User: A glutamate sits at the end of a strand in this site on a bacterial BolA family transcriptional regulator, just before a proline-containing loop. How does a nanobody meet that surface?

Target: MTFGEIRERIERELGEGTKAHIEGMPGVTADHVQGLIVSPQFEGKTMIACHRMVMQLFNTEIASNELHAFTFKTFTPEQYEQQFQQISVPGKG

Starting nanobody: QVQLQESGGGLVQSGGSLRLSCAASRNDFSIGAVGWYRQAPGNQRELVASIGLVGRANYVDSVKGRFTISRDIAENTVYLQMNSLNPEDTAVYYCKGDLFTFSDSAAYWGKGTQVTVSS

Model: The complexes are modelled and the binding outcomes predicted from them; neither is measured. Numbering runs sequentially along each chain, not by an antibody scheme.

That glutamate, target Glu23, hydrogen-bonds to the backbone of binder Ala33 and lies near binder Asp98. The binder's Leu53 and Val54, in CDR2, rest on the target's sheet around Gln34. Its Phe100 and Phe102, in CDR3, cover the area around target His21, and its Ser50 meets the loop at target Pro26.

User: What does G52I do?

Model: It is predicted to diminish binding. Binder Gly52 only grazes target Met25 and Gln34, and with isoleucine the nanobody has no reliable placement. A branched side chain may not fit this part of CDR2.

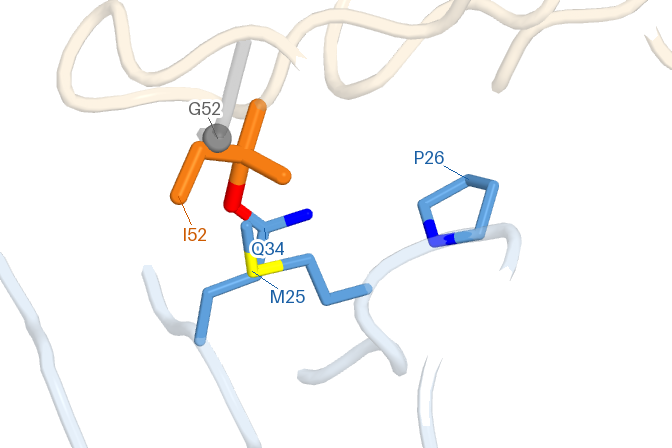
G52I, with the old residue gray, the new one orange, and target Met25, Pro26 and Gln34 blue. The close-ups each come from a single predicted structure, whose polar contacts are dashed; some don't hold up in repeat predictions, and the text doesn't count them.

User: And S30N with T101N?

Model: Predicted affinity increases, making this variant the best design so far. Binder Ser30 rests against target Phe84, whereas the longer asparagine hydrogen-bonds to target Tyr80. Binder position 101 has no lasting contact either way. Both swaps carry forward, though neither can be credited alone.

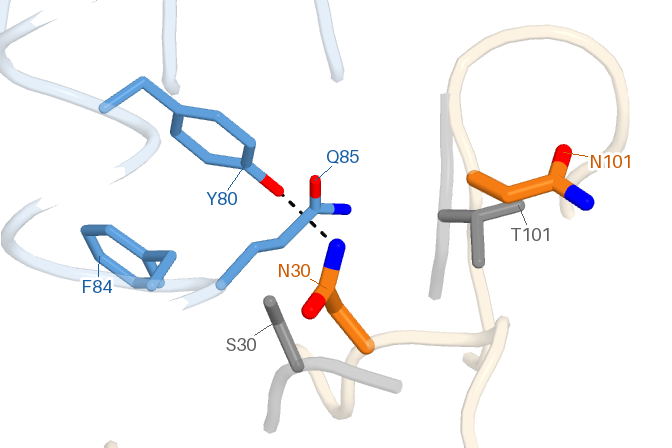
S30N and T101N with target Tyr80, Phe84 and Gln85.

User: What about G35K with R56T?

Model: That is a large predicted loss. Binder Gly35 lightly touches target Pro26, and binder Arg56 skims target Met25 and His32. The variant gives no dependable complex. Lysine may crowd the target's loop, but either swap could be responsible.

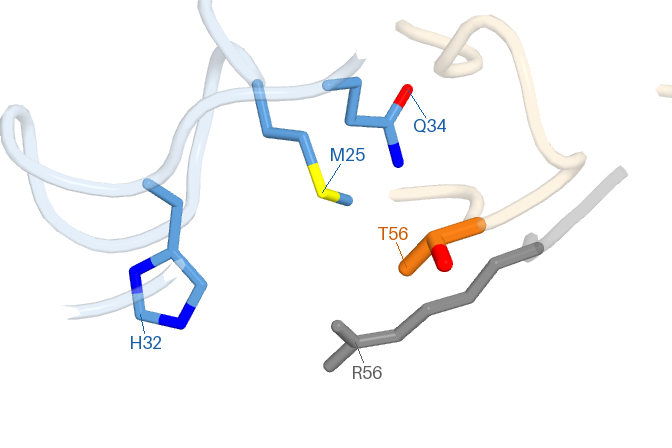
R56T with target Met25, His32 and Gln34.

User: How do G32E and N58S fare?

Model: They are computed to be strongly unfavorable. Binder Gly32 is just within reach of target Glu23, as binder Asn58 is of target Met25 and Val28, and afterwards the docking is uncertain. Repulsion between the glutamates is one possible cause.

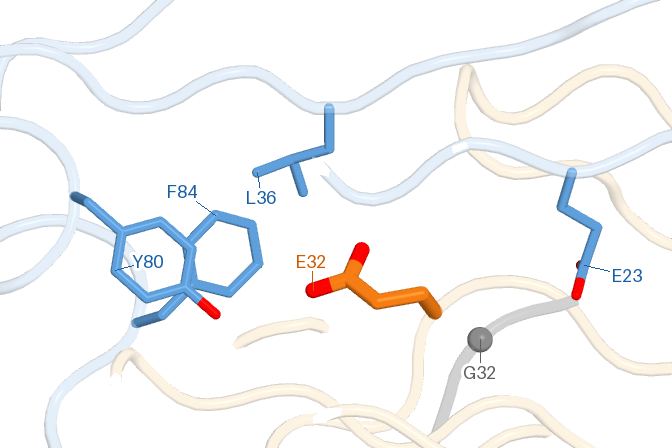
G32E with target Glu23, Leu36, Tyr80 and Phe84.

User: What happens with G35L?

Model: Predicted affinity decreases. Leucine presses against target Pro26, which glycine only brushes, and contacts with target Phe84 and Gln34 appear elsewhere. These do not explain the loss, though both variants at binder position 35 suggest little room for a side chain.

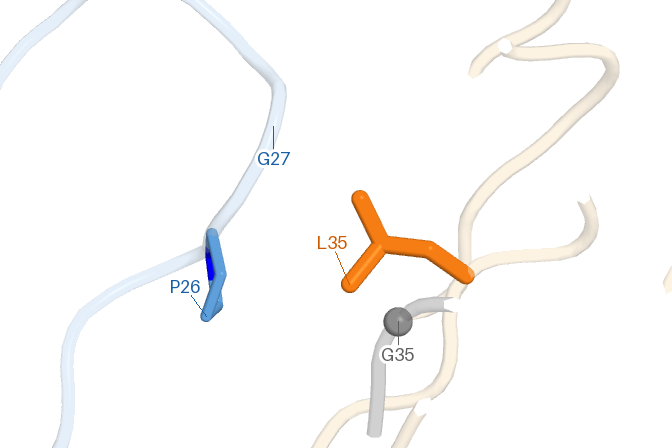
G35L with target Pro26 and Gly27.

User: And D98N?

Model: It is predicted to boost binding and joins the best design so far. Binder Asp98 holds a negative charge beside target Glu23. Asparagine is about the same size but neutral, so it keeps the packing while its amide donates a hydrogen bond to the glutamate. Relief of repulsion is a likely reason for the gain.

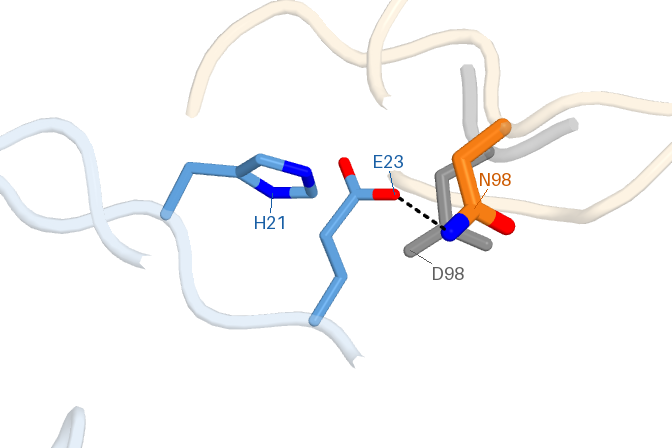
D98N with target His21 and Glu23.

User: What does F102L change?

Model: Predicted affinity holds level, so phenylalanine stays. Its ring spans target Lys19, Ala20, His21, Leu36, Val38 and Tyr80, of which leucine keeps Lys19, Val38 and Tyr80. Shifts elsewhere, including new contacts with target Ile87 and Met25, may compensate.

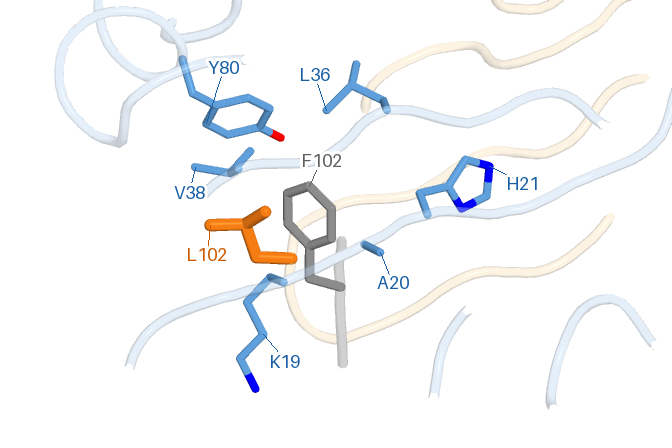
F102L with target Lys19, His21, Leu36, Val38 and Tyr80.

User: How about V34K with I51F?

Model: The pair is predicted to diminish binding sharply. Binder Val34 and Ile51 hardly reach target Pro26 and Met25, respectively, yet the variant cannot be placed with confidence. Such positions usually face a nanobody's core, so charge or bulk could disturb the support for its loops.

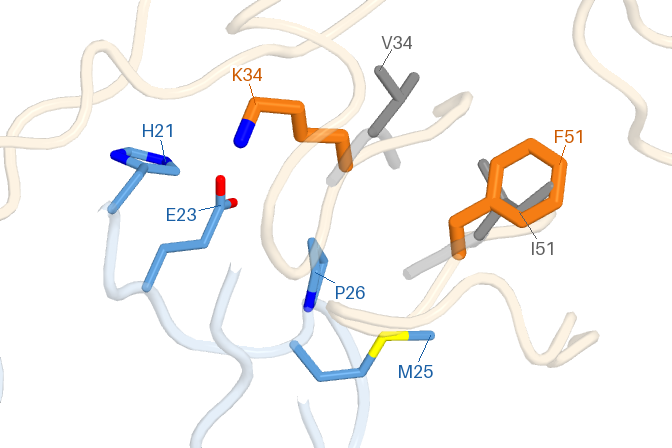
V34K and I51F laid onto the earlier design's pose, with target His21, Glu23, Met25 and Pro26.

User: And V54N?

Model: It is computed to be neutral and is not kept. Binder Val54 leans on target Phe72 and Lys73, while asparagine only skirts target Gln34, Thr71 and Lys73. The valine's nonpolar packing seems dispensable.

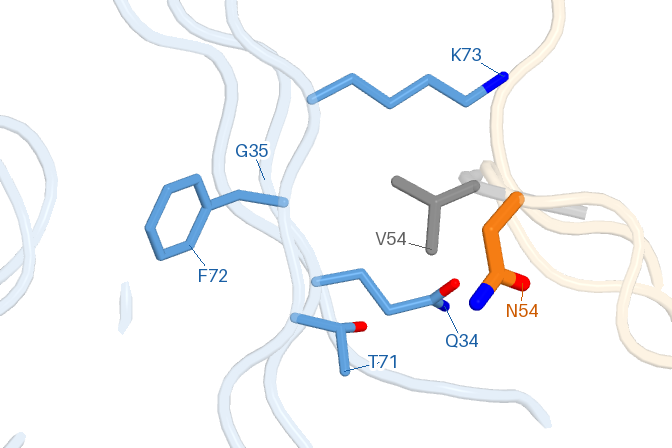
V54N with target Gln34, Thr71, Phe72 and Lys73.

User: What comes of A33S?

Model: There is no clear predicted change, and alanine remains. Serine preserves the backbone bond to target Glu23 and the contact with Pro26, adding hydrogen bonds to target Glu23, Gln34 and the Gly24 backbone. These may merely repay the cost of taking a hydroxyl out of water.

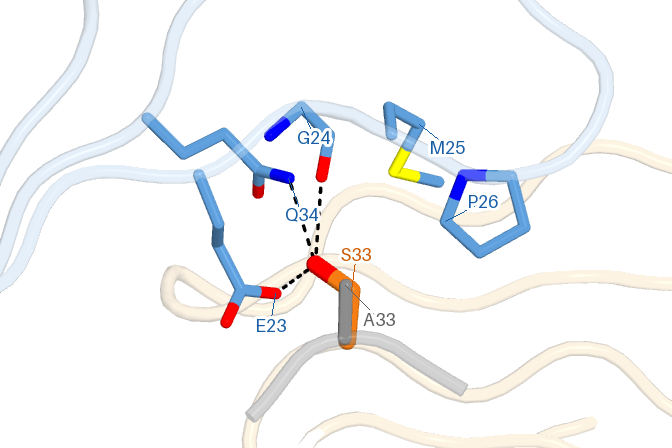
A33S with target Glu23, Gly24, Pro26 and Gln34.

User: And D28H?

Model: Predicted binding stays about the same, so the swap is dropped. Both side chains sit at the fringe of target Ile87 and Ser88, probably too loosely for their chemistry to matter.

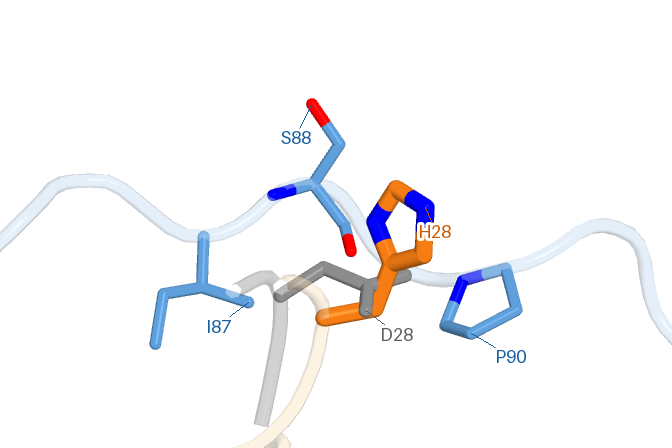
D28H with target Ile87, Ser88 and Pro90.

User: What about N98R?

Model: Predicted affinity is essentially unchanged, and asparagine stays. Arginine gives up the hydrogen bond to target Glu23 and lies against that residue and target His21. Since both serve equally, the benefit at binder position 98 probably comes from removing the negative charge.

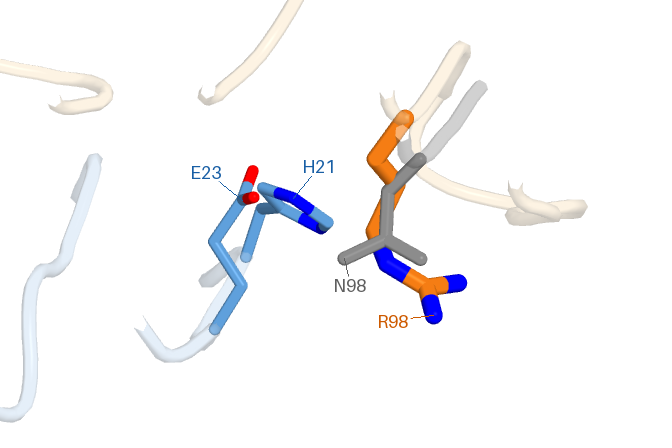
N98R with target His21 and Glu23.

User: How does G32K with R56W do?

Model: Predicted affinity decreases steeply. Binder Gly32 and Arg56 make glancing contact with target Glu23 and Met25, respectively, and the variant finds no convincing fit. Variants with either charge at binder position 32 suffer, hinting that size or backbone shape matters, although each includes another swap.

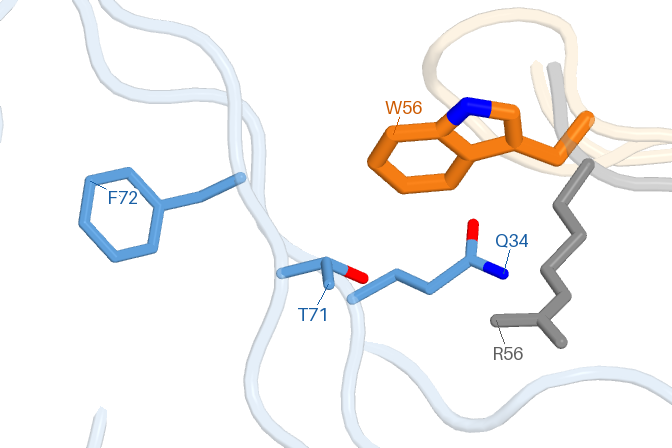
R56W with target Gln34, Thr71 and Phe72.

User: And the reversal N30S?

Model: It brings neither a predicted gain nor a loss, so binder Asn30 remains. Serine loses the hydrogen bond to target Tyr80 and only brushes that ring and target Phe84. The bond alone therefore seems unlikely to explain the earlier gain from S30N with T101N.

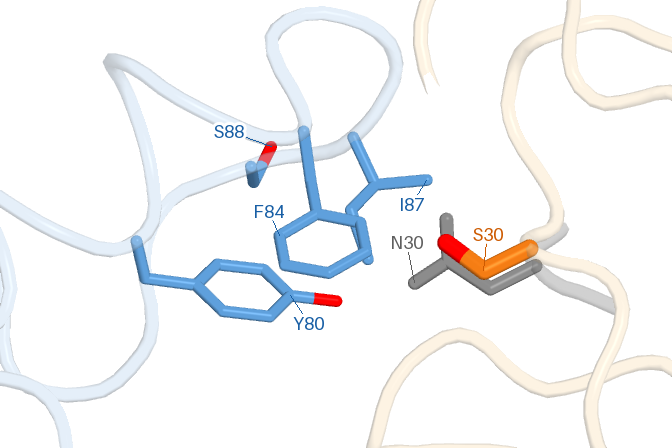
N30S with target Tyr80 and Phe84.

User: What do S50E and F100T do?

Model: They are computed to be unfavorable. Binder Ser50 touches target Pro26 and bonds to its backbone. Glutamate instead meets target Met25 and Gly27, bonding to the latter's backbone and to target Thr29. Binder Thr100 still reaches target His21, but without an aromatic face. Either the altered grip on the loop or the missing ring could be the cost.

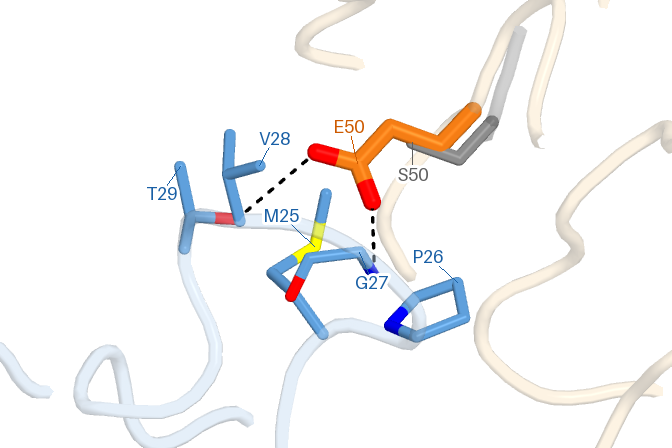
S50E with target Met25, Pro26, Gly27 and Thr29.

User: How about N30D with L53I?

Model: The variant is computed to be neutral and is set aside. Binder Asp30 still bonds to target Tyr80 and adds packing against target Phe84. Isoleucine loses leucine's contacts with target His21 and Gly35 but keeps target Glu23, Gln34 and Leu36, including the backbone bond to Gln34. That may be enough.

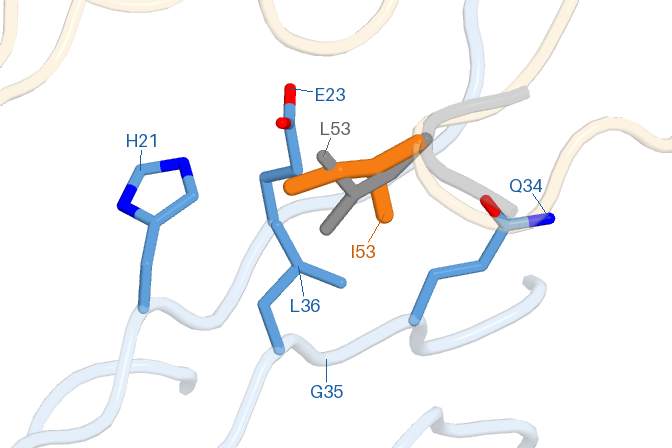
L53I with target His21, Glu23, Gln34, Gly35 and Leu36.

User: And A33E with F102Y?

Model: A large predicted loss follows, with no trustworthy arrangement of the complex. Binder Ala33 adjoins target Glu23, so a glutamate there might be repelled. Tyrosine's hydroxyl could also sit poorly where binder Phe102 meets target Leu36 and Val38. The effects cannot be separated.

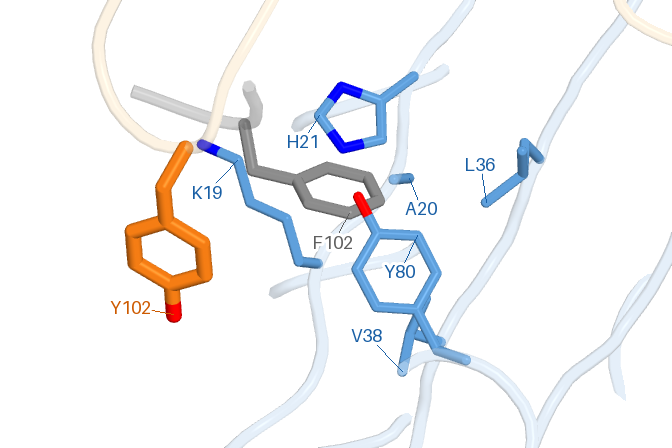
F102Y with target Lys19, His21, Leu36, Val38 and Tyr80.

User: What about A33W with S105R?

Model: Together they are predicted to boost binding, and both enter the best design so far. Tryptophan retains alanine's backbone bond to target Glu23 and extends the packing from target Pro26 to Glu23 and Met25. Arginine settles against target His21, which serine scarcely reaches, although it nears the like charge of target Arg7.

Elsewhere, binder Leu47, Val54 and Arg56 gain contacts, while binder Asn98 and Phe102 lose packing against target Glu23 and His21, respectively. Broader coverage may explain the gain, but neither swap is tested alone.

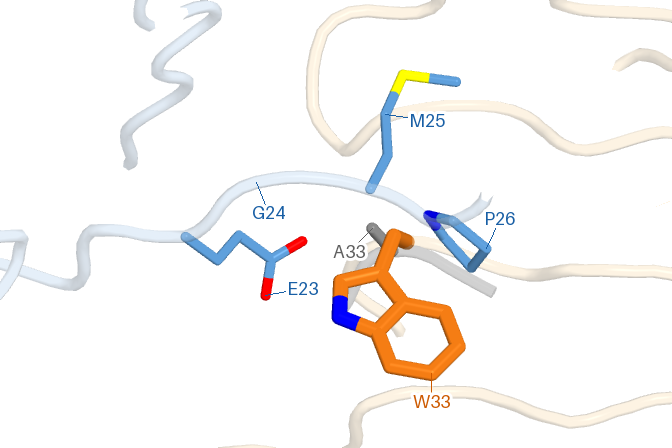
A33W with target Glu23, Gly24, Met25 and Pro26.

User: And R26E with S103Y?

Model: Predicted affinity decreases. Neither binder position contacts the target consistently, before or after, and binder Phe102 regains target His21, so the contacts leave this loss unexplained.

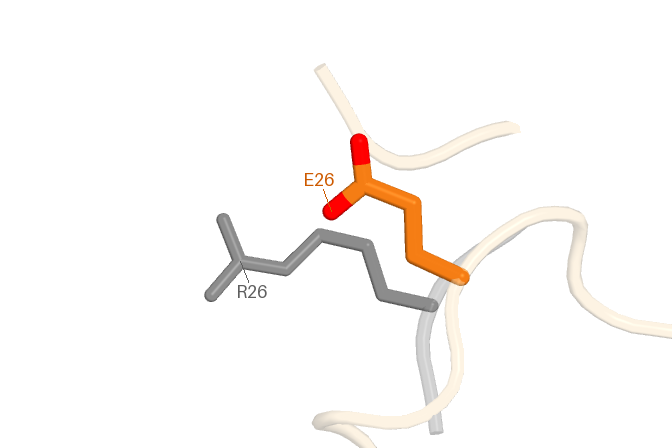
R26E, with no target residue close enough to be drawn.

User: Which design comes out best overall?

Model: The one carrying S30N, A33W, D98N, T101N and S105R. It shows a large predicted gain over the start, with moderate confidence in its modelled interface.

Final nanobody: QVQLQESGGGLVQSGGSLRLSCAASRNDFNIGWVGWYRQAPGNQRELVASIGLVGRANYVDSVKGRFTISRDIAENTVYLQMNSLNPEDTAVYYCKGNLFNFSDRAAYWGKGTQVTVSS

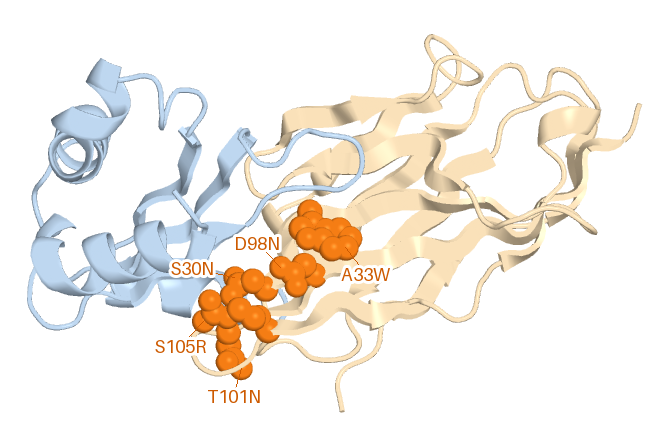
The whole final complex, target pale blue and binder pale orange, with side chains that differ from the start as orange spheres.

User: What does this target want from a binder?

Model: The predictions favor a non-acidic side chain at binder position 98, beside target Glu23, with asparagine and arginine both serving. As a pair, they favor binder Trp33 across the target's Met25 and Pro26 and binder Arg105 against its His21.

The target's sheet is held by the backbone bonds of binder positions 53 and 54 and by nonpolar side chains: leucine or isoleucine at 53, phenylalanine at 100, and phenylalanine or leucine at 102. Small, polar binder Ser50 grips the target's loop, while binder position 30 accepts several small polar residues near target Tyr80.

The predictions argue against enlarging binder Gly35 or Gly52. Less firmly, because the swaps come in pairs, they discourage replacing binder Gly32 or Arg56, putting glutamate at binder position 33 or 50, and disturbing binder Val34 and Ile51. Extra hydrogen bonds or contacts alone do not ensure a predicted gain.